The target is small ribosomal subunit protein uS11.

Target sequence: MAQERKNTTTSKQLKKVTKAVPKGRIYVTATFNTTMVSVTDDVGNVICWSTAGEAGFSGSRKSTPYAATITVENAVNKARAFGMNTVDVFIKGPGPGRDVTLRVLRAQGIRVSMIADMTPDPHNGTRPRKAKHNK

Starting binder: GSVSEEEAYELMEEFRRLANRQARRMMGPDASEEEIDRFMAFRDAVGEAGGSSDALINMYRFAKRNPEEAREFIALLQ

Modelled complex:
Amino acid sequence: MAQERKNTTTSKQLKKVTKAVPKGRIYVTATFNTTMVSVTDDVGNVICWSTAGEAGFSGSRKSTPYAATITVENAVNKARAFGMNTVDVFIKGPGPGRDVTLRVLRAQGIRVSMIADMTPDPHNGTRPRKAKHNK
Amino acid sequence: GSVSEEEAYELMEEFRRLANRQARRMMGPDASEEEIDRFMAFRDAVGEAGGSSDALINMYRFAKRNPEEAREFIALLQ
């Protein structure tokens, strides 16, 4: 049967995967040691990502604000290849990736529709952090 | 060791499920630094092997060229 010989459809489907994703999500894990960025569509399917290691940083250099900036910039540049112009931002952790993310997004003209800070505190899950900031 | 396109696609789909879960899991309280380091190592390896802005394409390329390492990452990241 000829169908067994034409099982290249999977490879062609992958070539079609570069689709337009004008609104998506950016997940930033900003530890003291490194920054990890995932970019997804609006339902949570990962499209692209970036890490400080992928950007060529190693060891203690991964923890620098410069490495974090490059990591976020690389992720955003990849997201722009999908036509992304609007994102919800989810940030966790105290590292330098936390502070640089919004700066990079603004500099690159990406609209931020929502920001969620997922950073835990010692009583995580028992007391909402935001309630005290609204005073 | 490369593998068939079909097998590489199946490995890529496993990577996609793990990456989707990881993107949200890293936002939760359960993510340890060791778990983050494992996902970092996986992403670094896929990124170095790839060359595309599309993570799925890079995952497919990595799996097709490095099937044993791909299976090791799948087991590690479960």
């Amino acid at each position: 049967m000829a169908q067994e010989r034409k099982n290249t459809t999977t490879s062609k489907q992958l070539k079609k995967v570069t689709k337009a994703v004008p609104k998506g999500r950016i997940y930033v894990t900003a530890t003291f040691n490194t920054t990890m960025v995932s970019v997804t569509d609006d339902v949570g399917n990962v499209i692209c990502w970036s890490t400080a290691g992928e950007a060529g940083f190693s060891g203690s250099r991964k923890s620098t604000p410069y490495a974090a900036t490059i990591t976020v910039e690389n992720a955003v540049n990849k997201a722009r290849a999908f036509g992304m112009n609007t994102v919800d931002v989810f940030i966790k952790g105290p590292g330098p990736g936390r502070d640089v993310t919004l700066r990079v997004l603004r500099a690159q003209g990406i609209r931020v529709s929502m920001i969620a800070d997922m950073t835990p505190d010692p009583h995580n899950g028992t007391r909402p952090r935001k309630a005290k900031h609204n005073k | 060791g490369s593998v068939s396109e079909e097998e590489a696609y199946e490995l890529m789909e496993e990577f996609r499920r793990l990456a989707n879960r990881q993107a949200r899991r890293m936002m939760g309280p359960d993510a340890s630094e060791e778990e983050i380091d494992r996902f970092m190592a996986f992403r670094d390896a896929v990124g170095e092997a790839g060359g595309s802005s599309d993570a799925l394409i890079n995952m497919y390329r990595f799996a097709k060229r490095n099937p044993e390492e791909a299976r090791e990452f799948i087991a590690l990241l479960q």

All structures and outcomes here are computed predictions, untested by experiment.

## Trial 1

Does I36R/R43D bring about stronger predicted binding than the starting design has? No, it weakens greatly, and no reliable pose emerges. The binder's I36 originally rests on target T29, while its R43 lies against target M36, W49 and T51 and hydrogen-bonds to S38 and the V37 backbone. The new charges may suit this partly nonpolar surface poorly, but their effects cannot be separated.

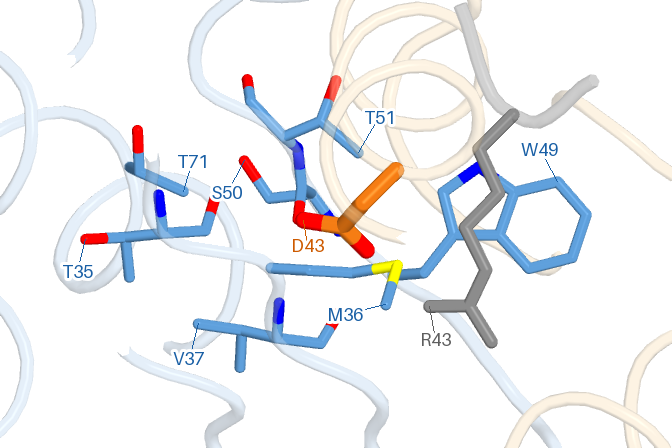
R43D overlaid on the earlier pose near target M36, W49 and T51, with the old side chain gray, the new one orange and target residues blue. Throughout, dashed lines are the polar contacts of just the one model drawn; the text counts only contacts that most of the models share.

## Trial 2

Does P29G/R43M render the binder less effective in the model? Yes, less effective. Binder loop position 29 only grazes target K92 either way. Methionine at 43 still touches target M36 and W49 but lacks arginine's hydrogen bonds and T51 contact. The pose shifts, and binder M27 leaves target K92 and M118. Either substitution could be responsible.

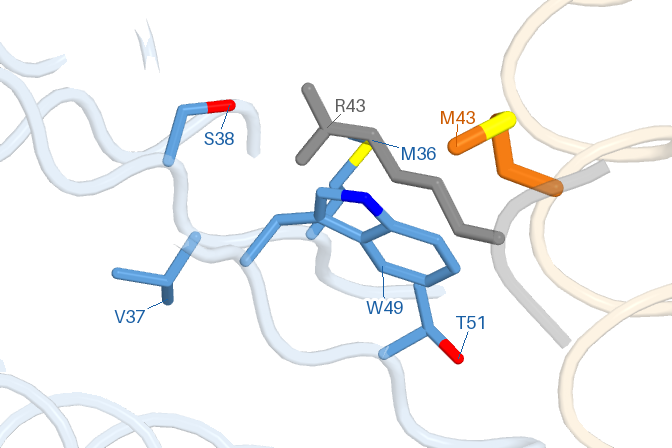
R43M beside target M36, S38, W49 and T51.

## Trial 3

After Y9M/A55R, is the binder predicted to bind more or less avidly? Far less avidly, with no dependable pose. Binder Y9 ordinarily touches target T10. Binder A55, in helix 3, nestles against target C48 and W49 and shares a backbone hydrogen bond with I47. Arginine may crowd that close approach, although Y9M could also contribute.

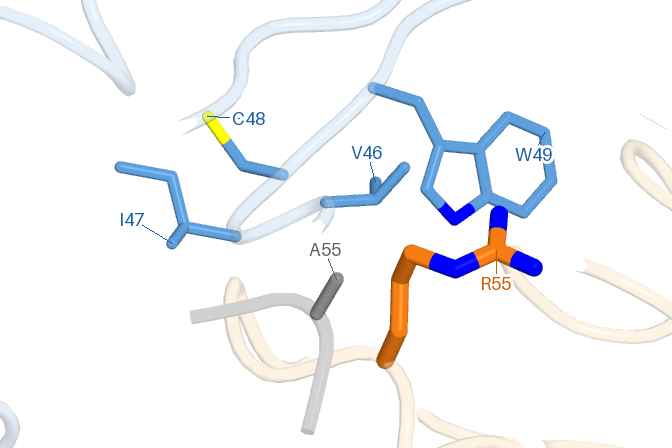
A55R beside target V46, I47, C48 and W49.

## Trial 4

Should we expect A23T to boost binding? Yes, a large boost is predicted. In binder helix 1, alanine scarcely reaches target Y27, S38 and V46, whereas threonine sits against Y27. Its slightly larger, branched side chain probably fills a gap. A23T is carried forward in the working design.

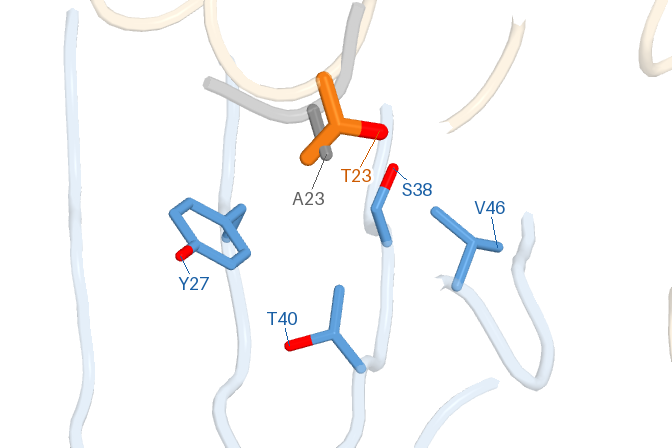
A23T beside target Y27, S38, T40 and V46.

## Trial 5

If the working design acquires M40E, which way does predicted binding move? Probably nowhere. Methionine, in binder helix 2, touches target T34 and M36. Glutamate keeps both contacts, reaches T51, hydrogen-bonds to T34 and forms a salt bridge with K62. The cost of taking a charge out of water may cancel these gains. M40 stays.

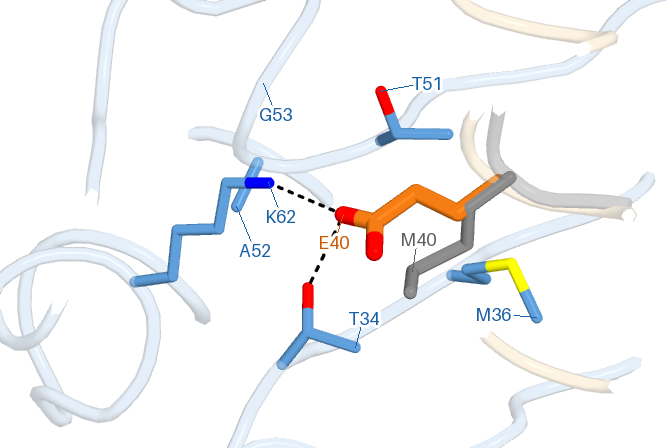
M40E beside target T34, M36, T51 and K62.

## Trial 6

Does A31F/D44R bring about stronger predicted binding than the working design has? No, it weakens sharply, and the model finds no convincing pose. Binder A31, in a loop, has no lasting target contact. Binder D44 hydrogen-bonds to target T51 and the E54 backbone and touches G53. Arginine cannot accept hydrogen bonds as aspartate does, which may matter, though A31F is not tested separately.

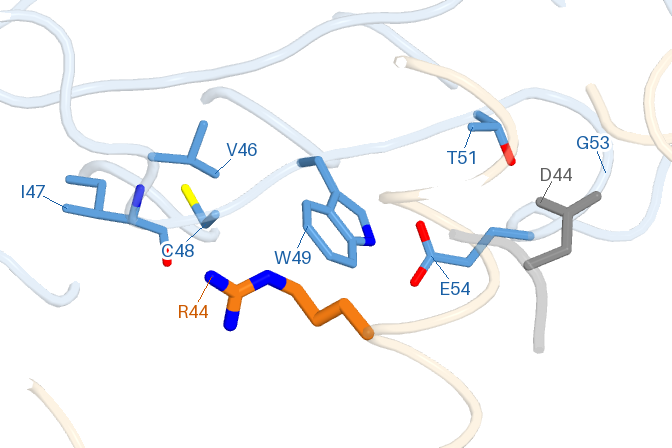
D44R overlaid on the earlier pose near target T51, G53 and E54.

## Trial 7

Does R43Y render the binder less effective in the model? Yes, far less effective, with no reliable pose. Binder R43 threads along target M36, W49 and T51, hydrogen-bonding to S38 and the backbones of V37 and S50. A broad, rigid ring may not fit where that flexible chain does.

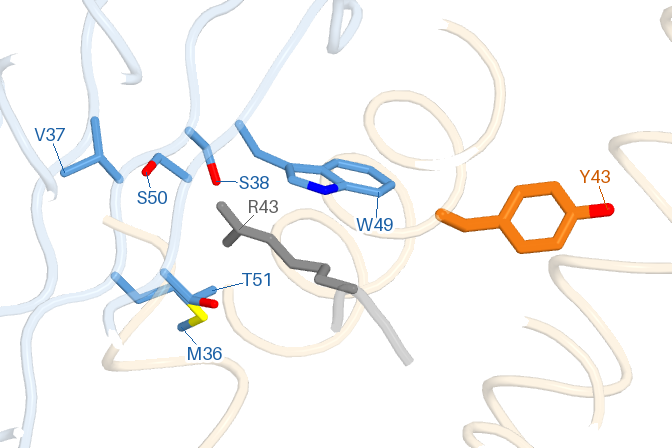
R43Y overlaid on the earlier pose near target M36, S38, W49 and T51.

## Trial 8

After D54E, is the binder expected to bind more or less avidly? Much less avidly, it seems, and its placement becomes uncertain. Binder D54 touches target F82 from the loop before helix 3. Glutamate keeps the charge and adds just one carbon, so the contacts do not explain so large a decline.

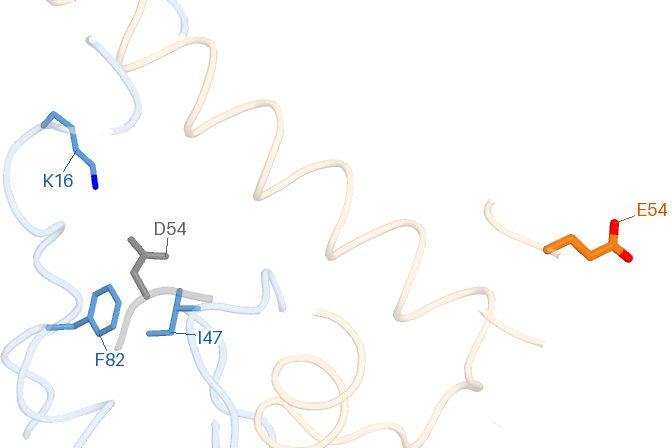
D54E overlaid on the earlier pose near target K16, I47 and F82.

## Trial 9

Should we expect A19M to boost binding? No, expect a decline. In binder helix 1, alanine only brushes target V46 and W49, while methionine presses against both. However, binder R43 loses target T51, and binder M59 loses W49. The extra bulk may disturb neighboring packing, outweighing the contacts gained.

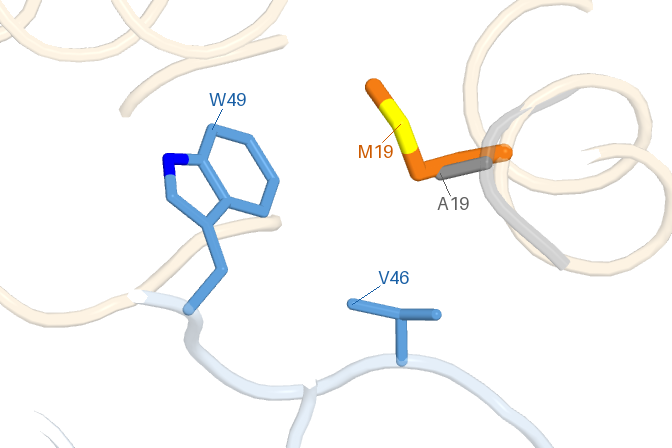
A19M beside target V46 and W49.

## Trial 10

Suppose the working design acquires E6D/R43A: where does predicted binding go? Most likely it stays level. Binder position 6 has no stable target contact either way. Alanine at 43 gives up arginine's side-chain hydrogen bonds and its contact with target T51, yet still touches M36 and W49 and hydrogen-bonds to W49 through its backbone. Arginine's polar network therefore looks dispensable. Neither substitution is kept.

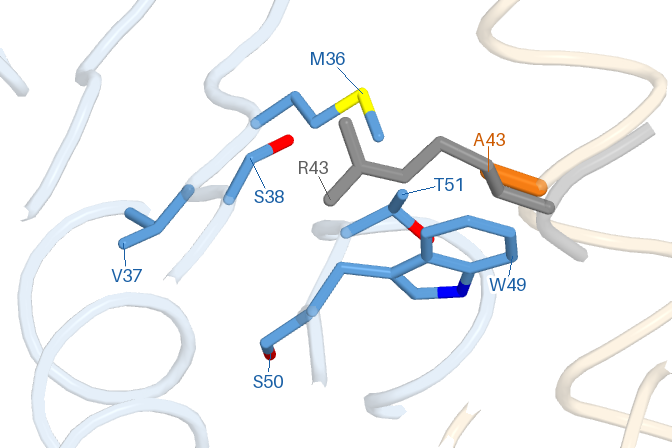
R43A beside target M36, S38, W49 and T51.

## Trial 11

Does I36L/R43L bring about stronger predicted binding than the working design has? Yes, stronger binding is predicted. At binder position 36, isoleucine only skims target T29, T31 and M36, whereas leucine settles onto T29 and M36. Leucine at 43 retains the contacts with target M36, W49 and T51 and makes a backbone hydrogen bond to W49. Binder T23 also gains a hydrogen bond to target S38.

Both leucines plausibly suit the nonpolar surface around target M36, though neither can be credited alone. They join T23 in the working design.

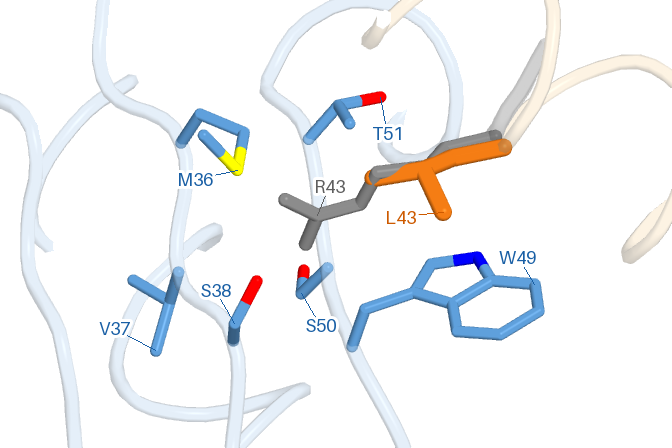
R43L beside target M36, S38, W49 and T51.

## Trial 12

Does L36F render the binder less effective in the model? Yes, far less effective, with no trustworthy pose. Binder L36 fits against target T29 and M36. Phenylalanine is also hydrophobic, so its larger, flatter shape is the likely difficulty.

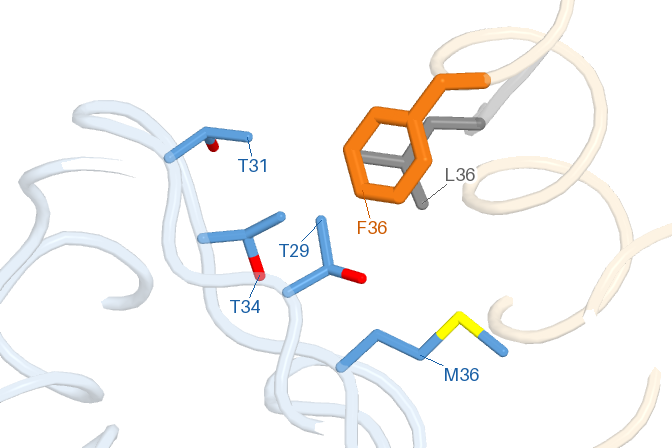
L36F overlaid on the earlier pose near target T29, T31, T34 and M36.

## Trial 13

After N20Q/E33Q, is the binder predicted to bind more or less avidly? Far less avidly. Binder N20 hydrogen-bonds to target N45 and the V46 backbone. Glutamine keeps the V46 bond but trades the N45 bond for one to the G44 backbone. Binder position 33 is barely in contact either way. The pose shifts, pulling binder M27 and G28 off target K92. The longer amide at 20 may displace helix 1, though E33Q could contribute.

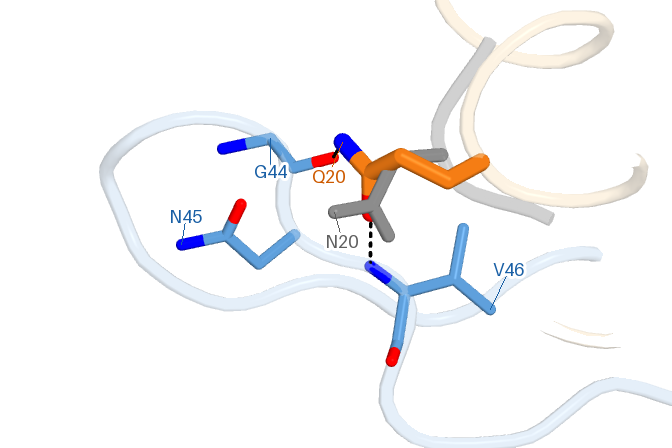
N20Q beside target G44, N45 and V46.

## Trial 14

Should we expect M26Y/D44Y to boost binding? No, expect a steep decline. Tyrosine at binder position 26 gives up methionine's packing on target M36, making only a backbone hydrogen bond to K92. Tyrosine at 44 touches target E54 but loses aspartate's hydrogen bond to T51. Binder M40 and L43 also leave T51, suggesting that one or both rings unseat helix 2.

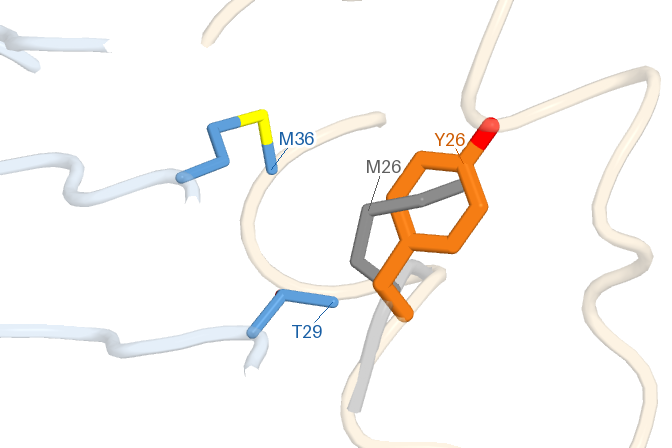
M26Y beside target T29 and M36.

## Trial 15

If the working design acquires L36I/F39M, which way does predicted binding move? Far downward, with no credible pose. Binder L36 and F39 both lean on target M36 from helix 2, and L36 also touches T29. Isoleucine at 36 is tolerated in earlier designs, which suggests that the trouble is the loss of the F39 ring or the new combination of side chains.

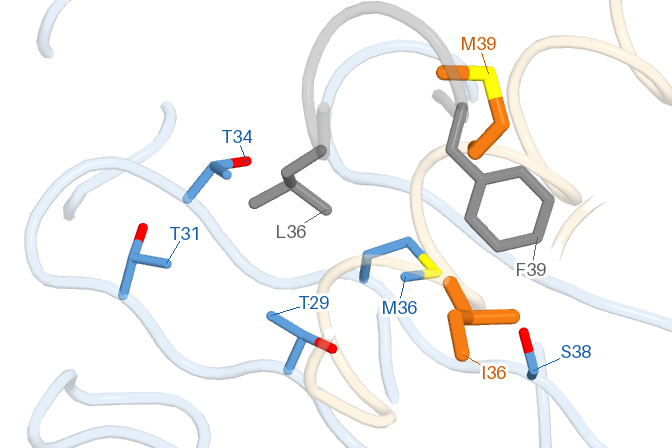
L36I/F39M overlaid on the earlier pose near target T29, T31 and M36.

## Trial 16

Does M26Y/M27Y bring about stronger predicted binding than the working design has? No, it weakens greatly. Binder position 26 again exchanges packing on target M36 for a backbone hydrogen bond to K92. Tyrosine at binder position 27 keeps methionine's contacts with target Y27, K92 and M118 but loses F90. The pose shifts, separating binder T23 from target S38. Flexible methionines may follow this surface better than rings do, though neither substitution is tested alone.

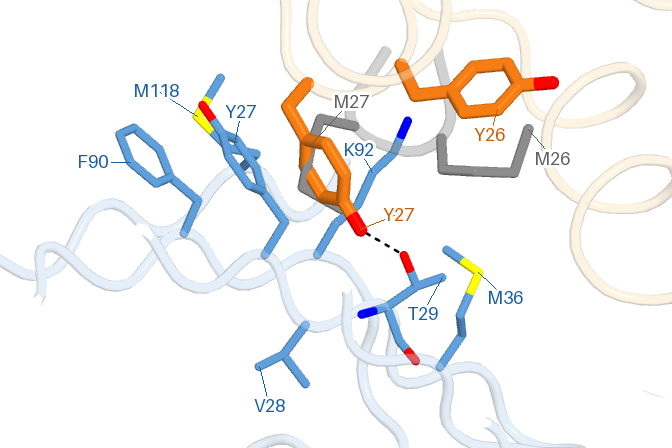
M26Y/M27Y beside target Y27, M36, F90, K92 and M118.

## What the predictions favor

The best design is the one from trial 11, carrying A23T/I36L/R43L. It has a confidently modelled interface and is predicted to bind far better than the starting design.

Final binder: GSVSEEEAYELMEEFRRLANRQTRRMMGPDASEEELDRFMAFLDAVGEAGGSSDALINMYRFAKRNPEEAREFIALLQ

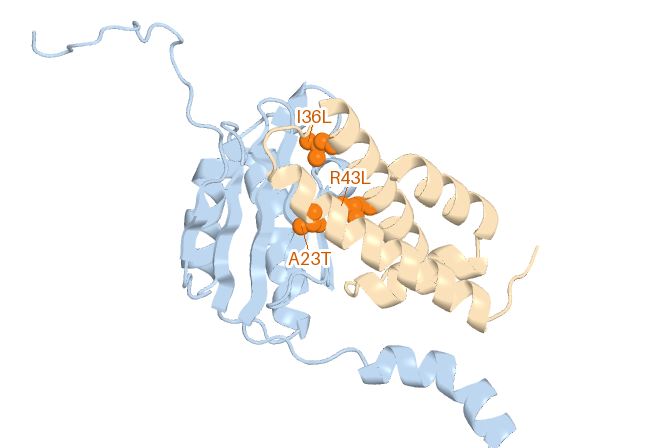
The final complex, with the target pale blue, the binder pale orange and side chains that differ from the start as orange spheres.

The predictions favor closely fitted, mostly nonpolar packing on the target's strands. Binder M26, L36, F39, M40 and L43 surround target M36, while binder L43, V46, A55 and M59 cover target W49. The leucines at 36 and 43 are favored as a pair. Threonine at binder position 23, small enough to sit against target Y27 and able to hydrogen-bond to S38, gives the clearest single gain. Binder M27 extends the packing to target Y27, F90, K92 and M118.

Short polar side chains appear worth keeping at binder N20 and D44, which hydrogen-bond to target N45 and T51, and at D54 beside target F82. Binder G28 and A55 add backbone hydrogen bonds to target K92 and I47.

The predictions argue against aromatic rings at binder positions 36 and 43, methionine at 19 and glutamate at 54. Paired substitutions also cast doubt on tyrosine at 26, 27 or 44, arginine at 44 or 55, and new charges at 36 and 43. Extra contacts, even a salt bridge, bring no assured gain, and the favored side chains are those that fill space without disturbing their neighbors.